# A nanobody against a DUF192 protein

The target was a DUF192 domain-containing protein from *Aliidiomarina minuta*.

Target sequence: MDIMKLRLSLTFFVLITLSVSCAPSDSPLAEETKQQNLEQHPLCLVSESRRHHIEAEYAVTGEQRAIGLMNRENLETDSGMLFYYPTSERRSFWMFQTLIPLDIAFIASDGEILQVFTMQPCDSDEPRLCVSYPSRQAFRTALEMNAGYFNETGFGPGDYLLDSDCERVAWENWNGLAR

Starting nanobody: QVQLQESGGGLVMTGGSLRLSCAVSGRTDDTQIVAWFRQAPGKEREFVSGMYLVLGKTYSADSVKDRFTISRDKTKNTVYLQMNSLKPEDTAVYYCAAVDSPVSLEKGLSSPFDYWGQGTQVTVSS

Predicted complex (target, then binder):
Amino acid sequence: MDIMKLRLSLTFFVLITLSVSCAPSDSPLAEETKQQNLEQHPLCLVSESRRHHIEAEYAVTGEQRAIGLMNRENLETDSGMLFYYPTSERRSFWMFQTLIPLDIAFIASDGEILQVFTMQPCDSDEPRLCVSYPSRQAFRTALEMNAGYFNETGFGPGDYLLDSDCERVAWENWNGLAR
Amino acid sequence: QVQLQESGGGLVMTGGSLRLSCAVSGRTDDTQIVAWFRQAPGKEREFVSGMYLVLGKTYSADSVKDRFTISRDKTKNTVYLQMNSLKPEDTAVYYCAAVDSPVSLEKGLSSPFDYWGQGTQVTVSS
Repeated sequence: MDIMKLRLSLTFFVLITLSVSCAPSDSPLAEETKQQNLEQHPLCLVSESRRHHIEAEYAVTGEQRAIGLMNRENLETDSGMLFYYPTSERRSFWMFQTLIPLDIAFIASDGEILQVFTMQPCDSDEPRLCVSYPSRQAFRTALEMNAGYFNETGFGPGDYLLDSDCERVAWENWNGLAR
Repeated sequence: QVQLQESGGGLVMTGGSLRLSCAVSGRTDDTQIVAWFRQAPGKEREFVSGMYLVLGKTYSADSVKDRFTISRDKTKNTVYLQMNSLKPEDTAVYYCAAVDSPVSLEKGLSSPFDYWGQGTQVTVSS
């Protein structure tokens, strides 16, 4: 039949409401592994017939190179990342926590593009399951761009990545910078 | 270029604990993975535990995952293997290994690793 009477007591209550909100959707790992605000410099892709300017963020420390473009949702047109190493060596890349497909160019000390190919995101949250993309030759730098970039622009092996005036390698004075 | 030195091995009773250390030196800025392997007499070398250094993520073999913990002291550039609840089956030479590229640890293969220490003996007695 009828409603239980609530007794209202007029007492000074300090109302401590612990609101349980839904947790933020952001993953702590995503925030911890994303890097931004690396130094960004203009560069020039050069072939016999063409020059094309790009902007690249420079990854010059071991940590910067290991994080790379992890957790980036996009790259602007003609934007990328240059990975600069202290020595020319054969190395592998992977796409762990990389959300967009990327083109990569492996580049010699003199700026010559040696190899290009496209990499796909690793769709595992376990790094041990990600595919490695090894270089065929020793290289000094690598350039990552949006997937399809090299096919669409026509730059590839035998072309050059140079400084913004399209004349010399950008890293000519960088001895000791990469660590 | 990368040099690895293990320490902390020895004789321990079943159920005991040991902590192995791997001091990492040389040109280490690009080292991406450090792992522990072990080799018992007459057996193949097997993966024990590994760490992706920048990410801090770890992976251990099923046989040890509830007893062994890999960790790192970044300031000392040293990787540890804490081994608890030791069994006679854990008796082996333990090796520290490193590689400067991201590689899959899926099959626990040793071949991707370029740098190796000399090994340290762990003996677990009944």

All structures and binding outcomes here came from prediction, not measurement. Numbering is sequential along each chain, not an antibody scheme.

In the starting design, the first baseline, CDR1 set D29 and D30 against target R65. CDR2 covered a hydrophobic patch of target M70, W94, F96 and P127. CDR3 laid P102 on target S92, F93 and W94 and hydrogen-bonded to the backbone of target R128. Swaps always refer to the binder.

## The R65 site and the hydrophobic patch

The first candidate was D29N+K57R+Y59F. D29 had salt-bridged target R65, K57 had rested on target F96 and P127, and Y59 on target R128. Predicted binding favored the baseline. F59 kept its contact, but R57 only grazed the patch, and neutral N29 lost the salt bridge, a plausible cost.

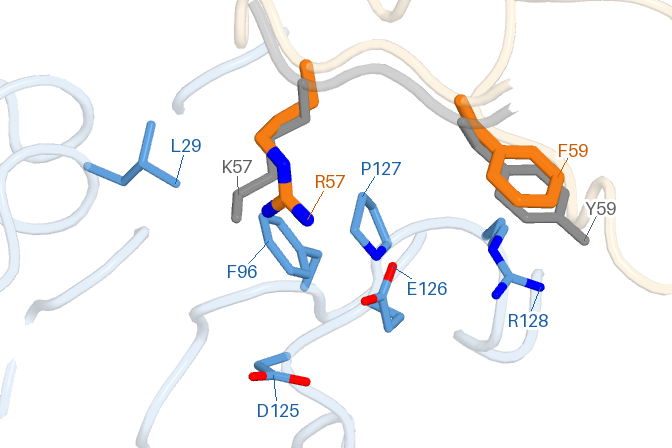
K57R+Y59F near target F96, P127 and R128, with old side chains gray, new ones orange and target residues blue. Throughout, dashed lines are the polar contacts of just the one model drawn; the text follows the consensus of the predictions, so the two can differ.

In Q32I+S101E, Q32 had brushed target A66, and S101 had hydrogen-bonded to the backbone of target S92. Modeling suggested a large loss of affinity. No reliable pose emerged, leaving the cause open.

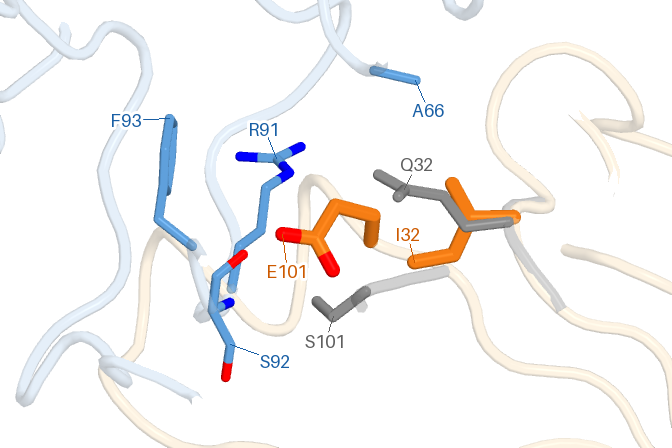
Q32I+S101E overlaid on the baseline pose, near target A66 and S92.

L55F+P102E+S104V replaced L55 on the hydrophobic patch, P102 on target F93 and W94, and S104, which had bonded to target R128's backbone. It made for a far worse predicted binder, with no dependable placement. A charge against aromatic rings may have contributed.

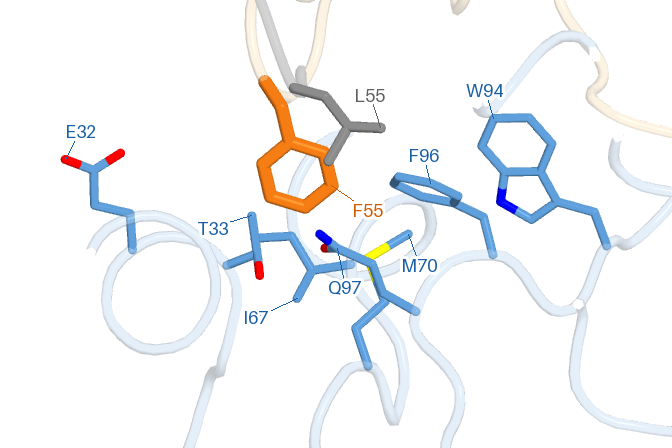
L55F overlaid on the baseline pose, near target M70, W94 and F96.

In R27Q+K57Y, R27 had skimmed target P86 and T87, and K57 had lain on target F96 and P127. The predicted advantage went to the candidate, which became the baseline. Q27 made no lasting contact, while Y57 kept lysine's partners, whose rings probably suited an aromatic neighbor.

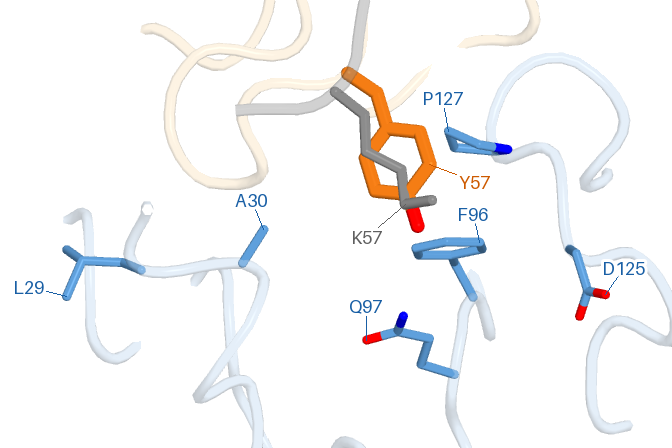
K57Y beside target F96 and P127.

V54Q+Y57I+P102M altered V54, against target E63 and A66, along with Y57 on target F96 and P127 and P102 on target W94. Modeled affinity fell sharply. The binder found no convincing pose, so the swaps could not be judged separately.

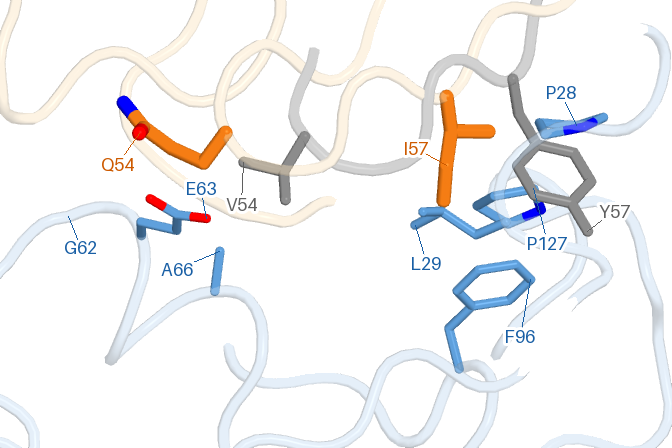
V54Q+Y57I near target E63, A66, F96 and P127.

In D29E+E106K+L109E, D29 had held target G62 and R65, E106 had touched target L129, and L109 had no regular partner. This gave a better predicted binder and the next baseline. E29 kept its bonds and also nestled against target T61 and G62, perhaps through its extra reach. K106 bonded to target R128 through its backbone, and E109 stayed free. Binder Y52 gained a bond to target R128's backbone, and Y57 traded target F96 for E126.

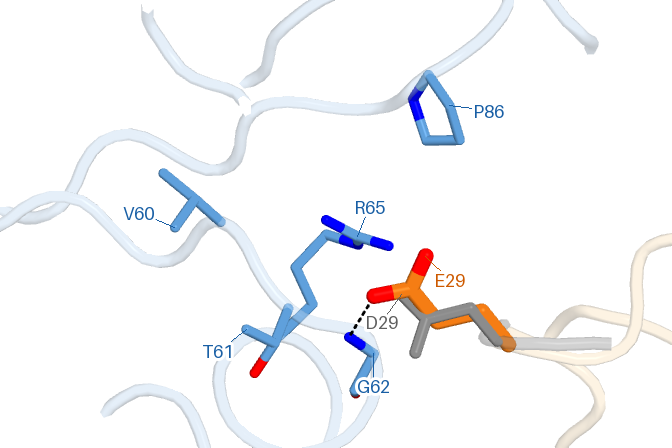
D29E beside target T61, G62 and R65.

L55A+S101E changed L55, on target M70, W94 and F96, and S101, against target R91 and S92. The baseline had the advantage in predicted binding. E101 added a hydrogen bond to target S92, but A55 reached only target F96, suggesting that alanine covered too little of the patch.

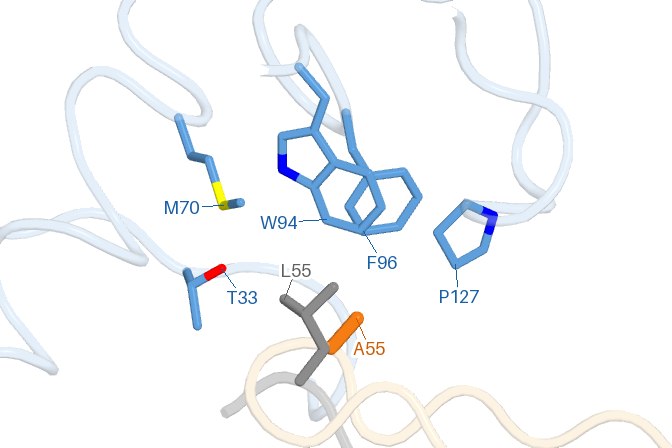
L55A near target M70, W94 and F96.

## The loops around W94 and R128

In Y59F+S104W, Y59 had leaned on target R128, and S104 had bonded to the backbones of target R128 and C130. Modeling indicated much weaker binding. F59 kept its partner, but W104 lost both bonds and lay against target S132 in a shifted pose. Tryptophan was probably too bulky there.

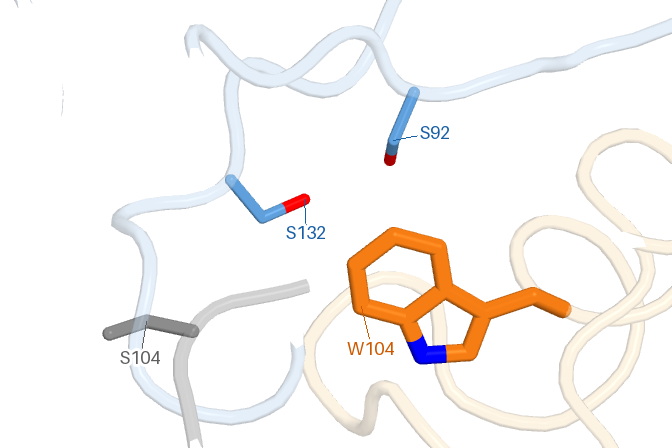
S104W near target S92 and S132, with the old binder overlaid on the new pose.

D30E+P102W lengthened D30, which had engaged target R65 and Y85, and enlarged P102, beside target F93 and W94. The result was a far worse predicted binder without a credible pose. Crowding at position 102 was one possible cause.

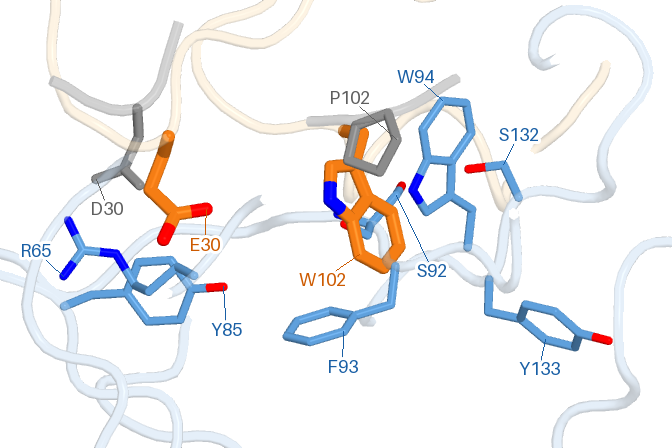
D30E+P102W overlaid on the baseline pose, near target R65, Y85 and W94.

In V54A+V99T+P102L, V54 had touched target A66, V99 nothing consistently, and P102 target S92, F93, W94 and S132. Predictions strongly favored the baseline. A54 met target E63, and T99 stayed unengaged. L102 reached target A66 but lost F93 and the backbone bond to S132, while binder E29 left target T61 and G62. Proline's compact, rigid ring may have held CDR3 in shape.

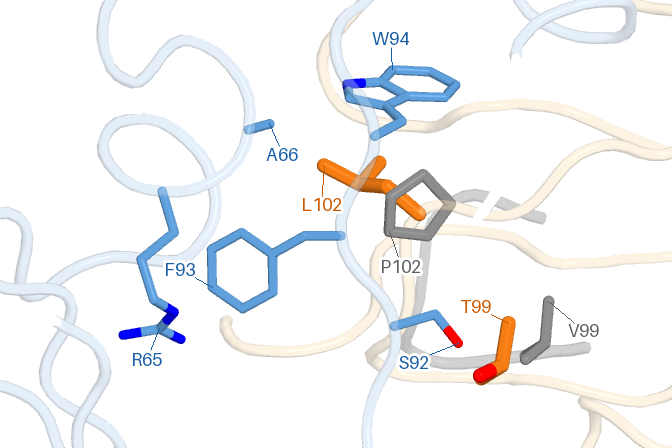
V99T+P102L near target A66, S92, F93 and W94.

Y52F+S104A removed two hydroxyls. Y52 had rested on target W94, P127 and R128, bonding to R128's backbone, and S104 had bonded to target R128 and C130. Modeled affinity dropped steeply. F52 retained only target W94 and P127, and A54's neighbor loop was not implicated by any new bond; A104 merely grazed serine's former partners. Losing both polar anchors together likely loosened the grip.

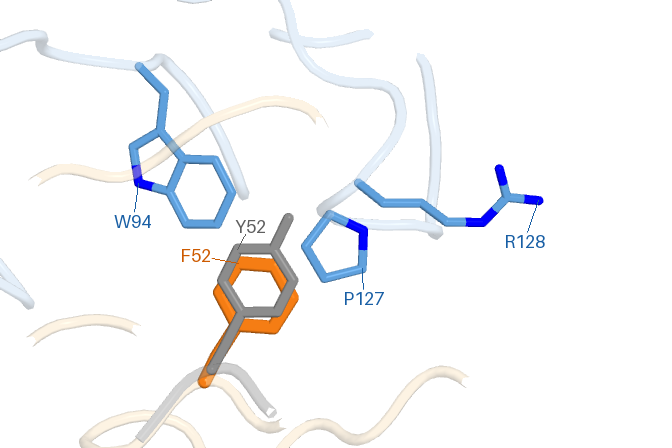
Y52F beside target W94, P127 and R128.

In E29D+V103I+K106V, E29 had engaged target T61, G62 and R65, V103 had brushed target S132, and K106 had contacted target R128 and L129. This made for a worse predicted binder. I103 still only brushed the target, and V106 lost its backbone bond. D29 kept the salt bridge but not the snug fit against target T61 and G62, consistent with glutamate's length helping.

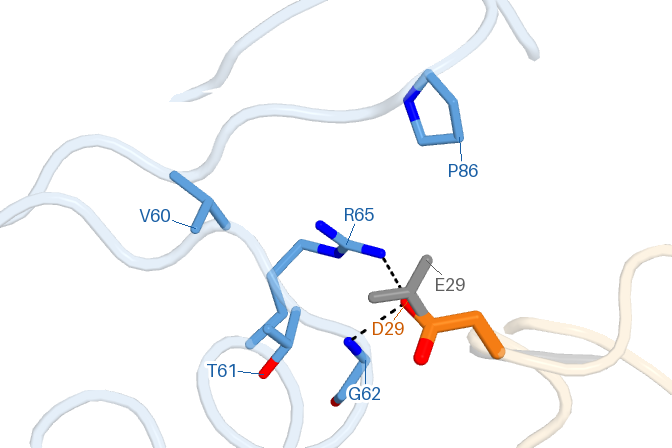
E29D beside target T61, G62 and R65.

Y52F+Y57S replaced Y52, on target W94, P127 and R128, and Y57, on target E126 and P127. The baseline held a wide predicted advantage. No trustworthy pose appeared, possibly because too little remained to hold the loop around target P127.

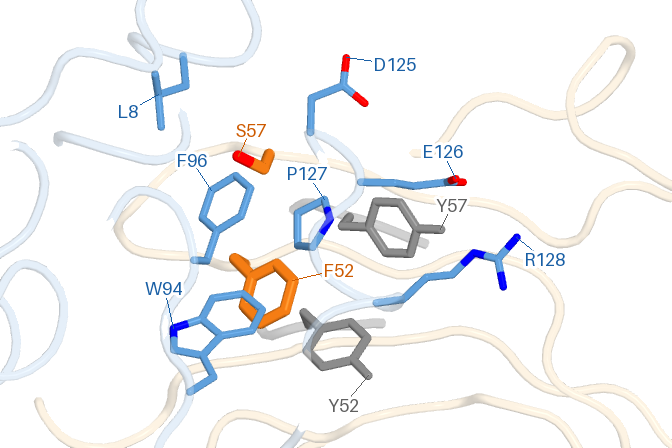
Y52F+Y57S near target W94, P127 and R128.

E29N+P102M changed the acid paired with target R65 and the proline on target W94. Modeling suggested a large affinity loss, with placement uncertain. Losing either the charge or the rigid ring could have explained it.

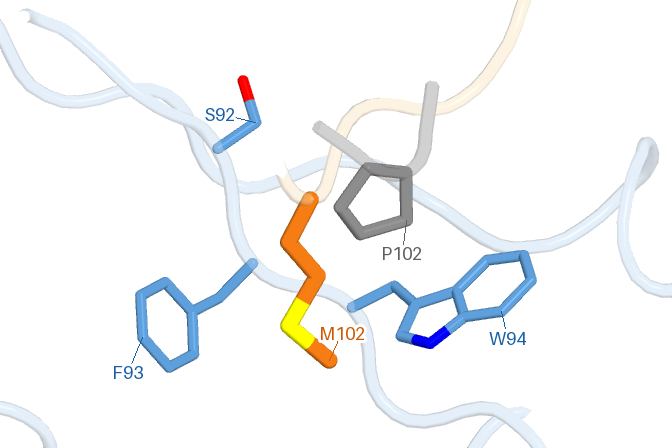
P102M overlaid on the baseline pose, near target S92, F93 and W94.

## The CDR1 rim and the CDR2 face

Q27R restored the original residue where Q27 had no persistent contact. Predicted binding was about unchanged, and the baseline stayed. R27 just skimmed target T87. This indifference suggested that K57Y had driven the earlier gain from R27Q+K57Y.

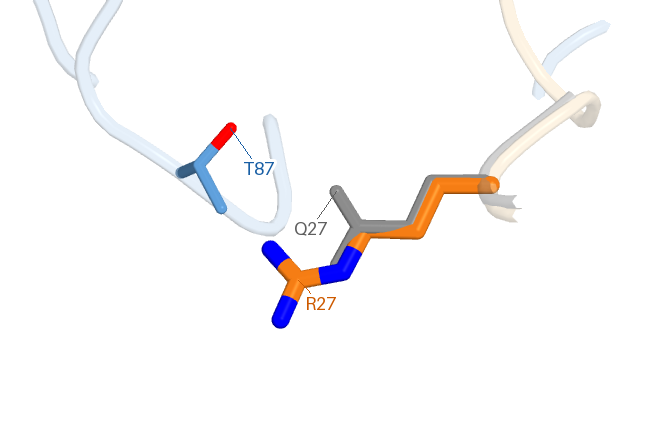
Q27R near target T87.

L55V shortened the side chain lying on target M70, W94 and F96. The candidate had the predicted advantage and became the baseline. V55 gave up target W94, kept M70 and F96, touched A30 and formed a backbone bond with E31. Binder Y57 gained a bond to target R128, while Y52 and S104 lost theirs. Valine seemingly let CDR2 settle differently while still covering the patch.

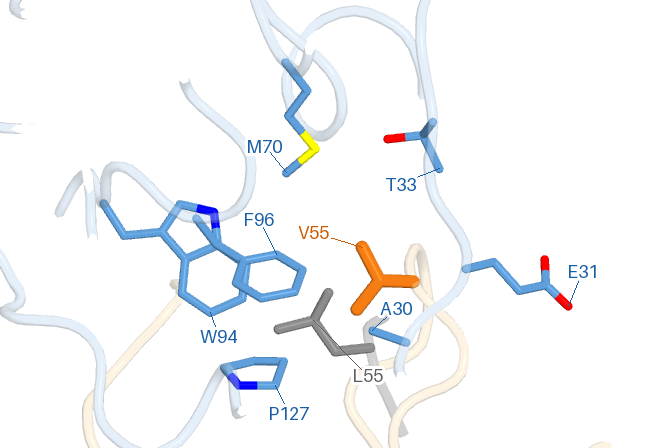
L55V among target A30, E31, M70 and F96.

In Y59A+S101I+L105A, Y59 had rested on target R128, L105 had bonded backbone to backbone with it, and S101 had bonded to target S92. Modeled affinity fell greatly, and no secure pose emerged. Trimming the side chains near target R128 or losing serine's hydroxyl may have been responsible.

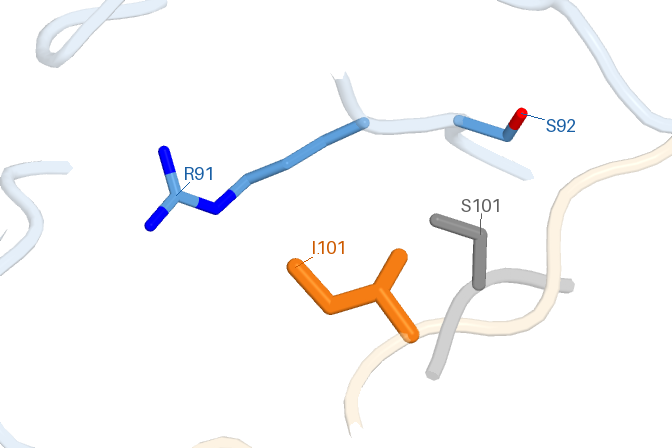
S101I near target R91 and S92.

Y52L replaced the ring spanning target W94, P127 and R128. It made for a far worse predicted binder. L52 touched target W94, F96 and P127 but missed R128, the pose shifted, and binder Y57 lost its bond to target R128. Leucine apparently could not bridge the two loops as tyrosine had.

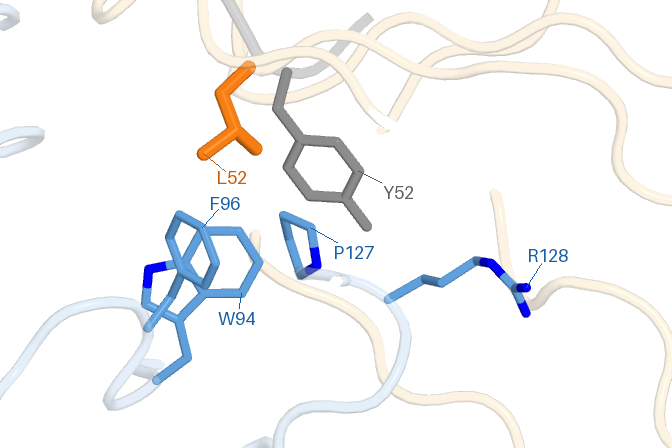
Y52L among target W94, F96, P127 and R128.

## The whole interface

The best design carried R27Q+D29E+L55V+K57Y+E106K+L109E. It was predicted to bind far better than the start, with a confidently modeled interface.

Final sequence: QVQLQESGGGLVMTGGSLRLSCAVSGQTEDTQIVAWFRQAPGKEREFVSGMYLVVGYTYSADSVKDRFTISRDKTKNTVYLQMNSLKPEDTAVYYCAAVDSPVSLKKGESSPFDYWGQGTQVTVSS

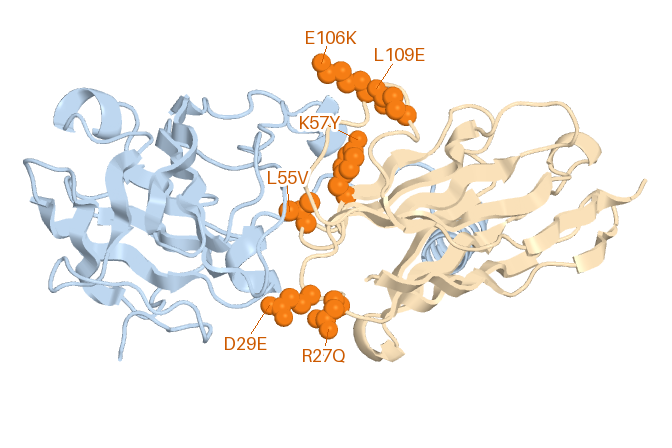
The final complex, with the target pale blue, the binder pale orange and changed side chains as orange spheres.

The predictions favored acids at binder positions 29 and 30 facing target R65, with glutamate apparently preferred at 29. In CDR2 they favored tyrosine at 52 to span target W94 to R128, tyrosine at 57 along target P127 and R128, and valine at 55 on target M70 and F96. In CDR3 they favored proline at 102 against target F93 and W94, with small serines at 101 and 104 bonding to the target backbone. Position 27 mattered little.

Swaps to avoid, by these predictions, included neutralizing position 29, shrinking 55 to alanine, and replacing Y52, S101, P102 or S104. Of those, only Y52L was tested alone, so the other cautions rested on combined swaps.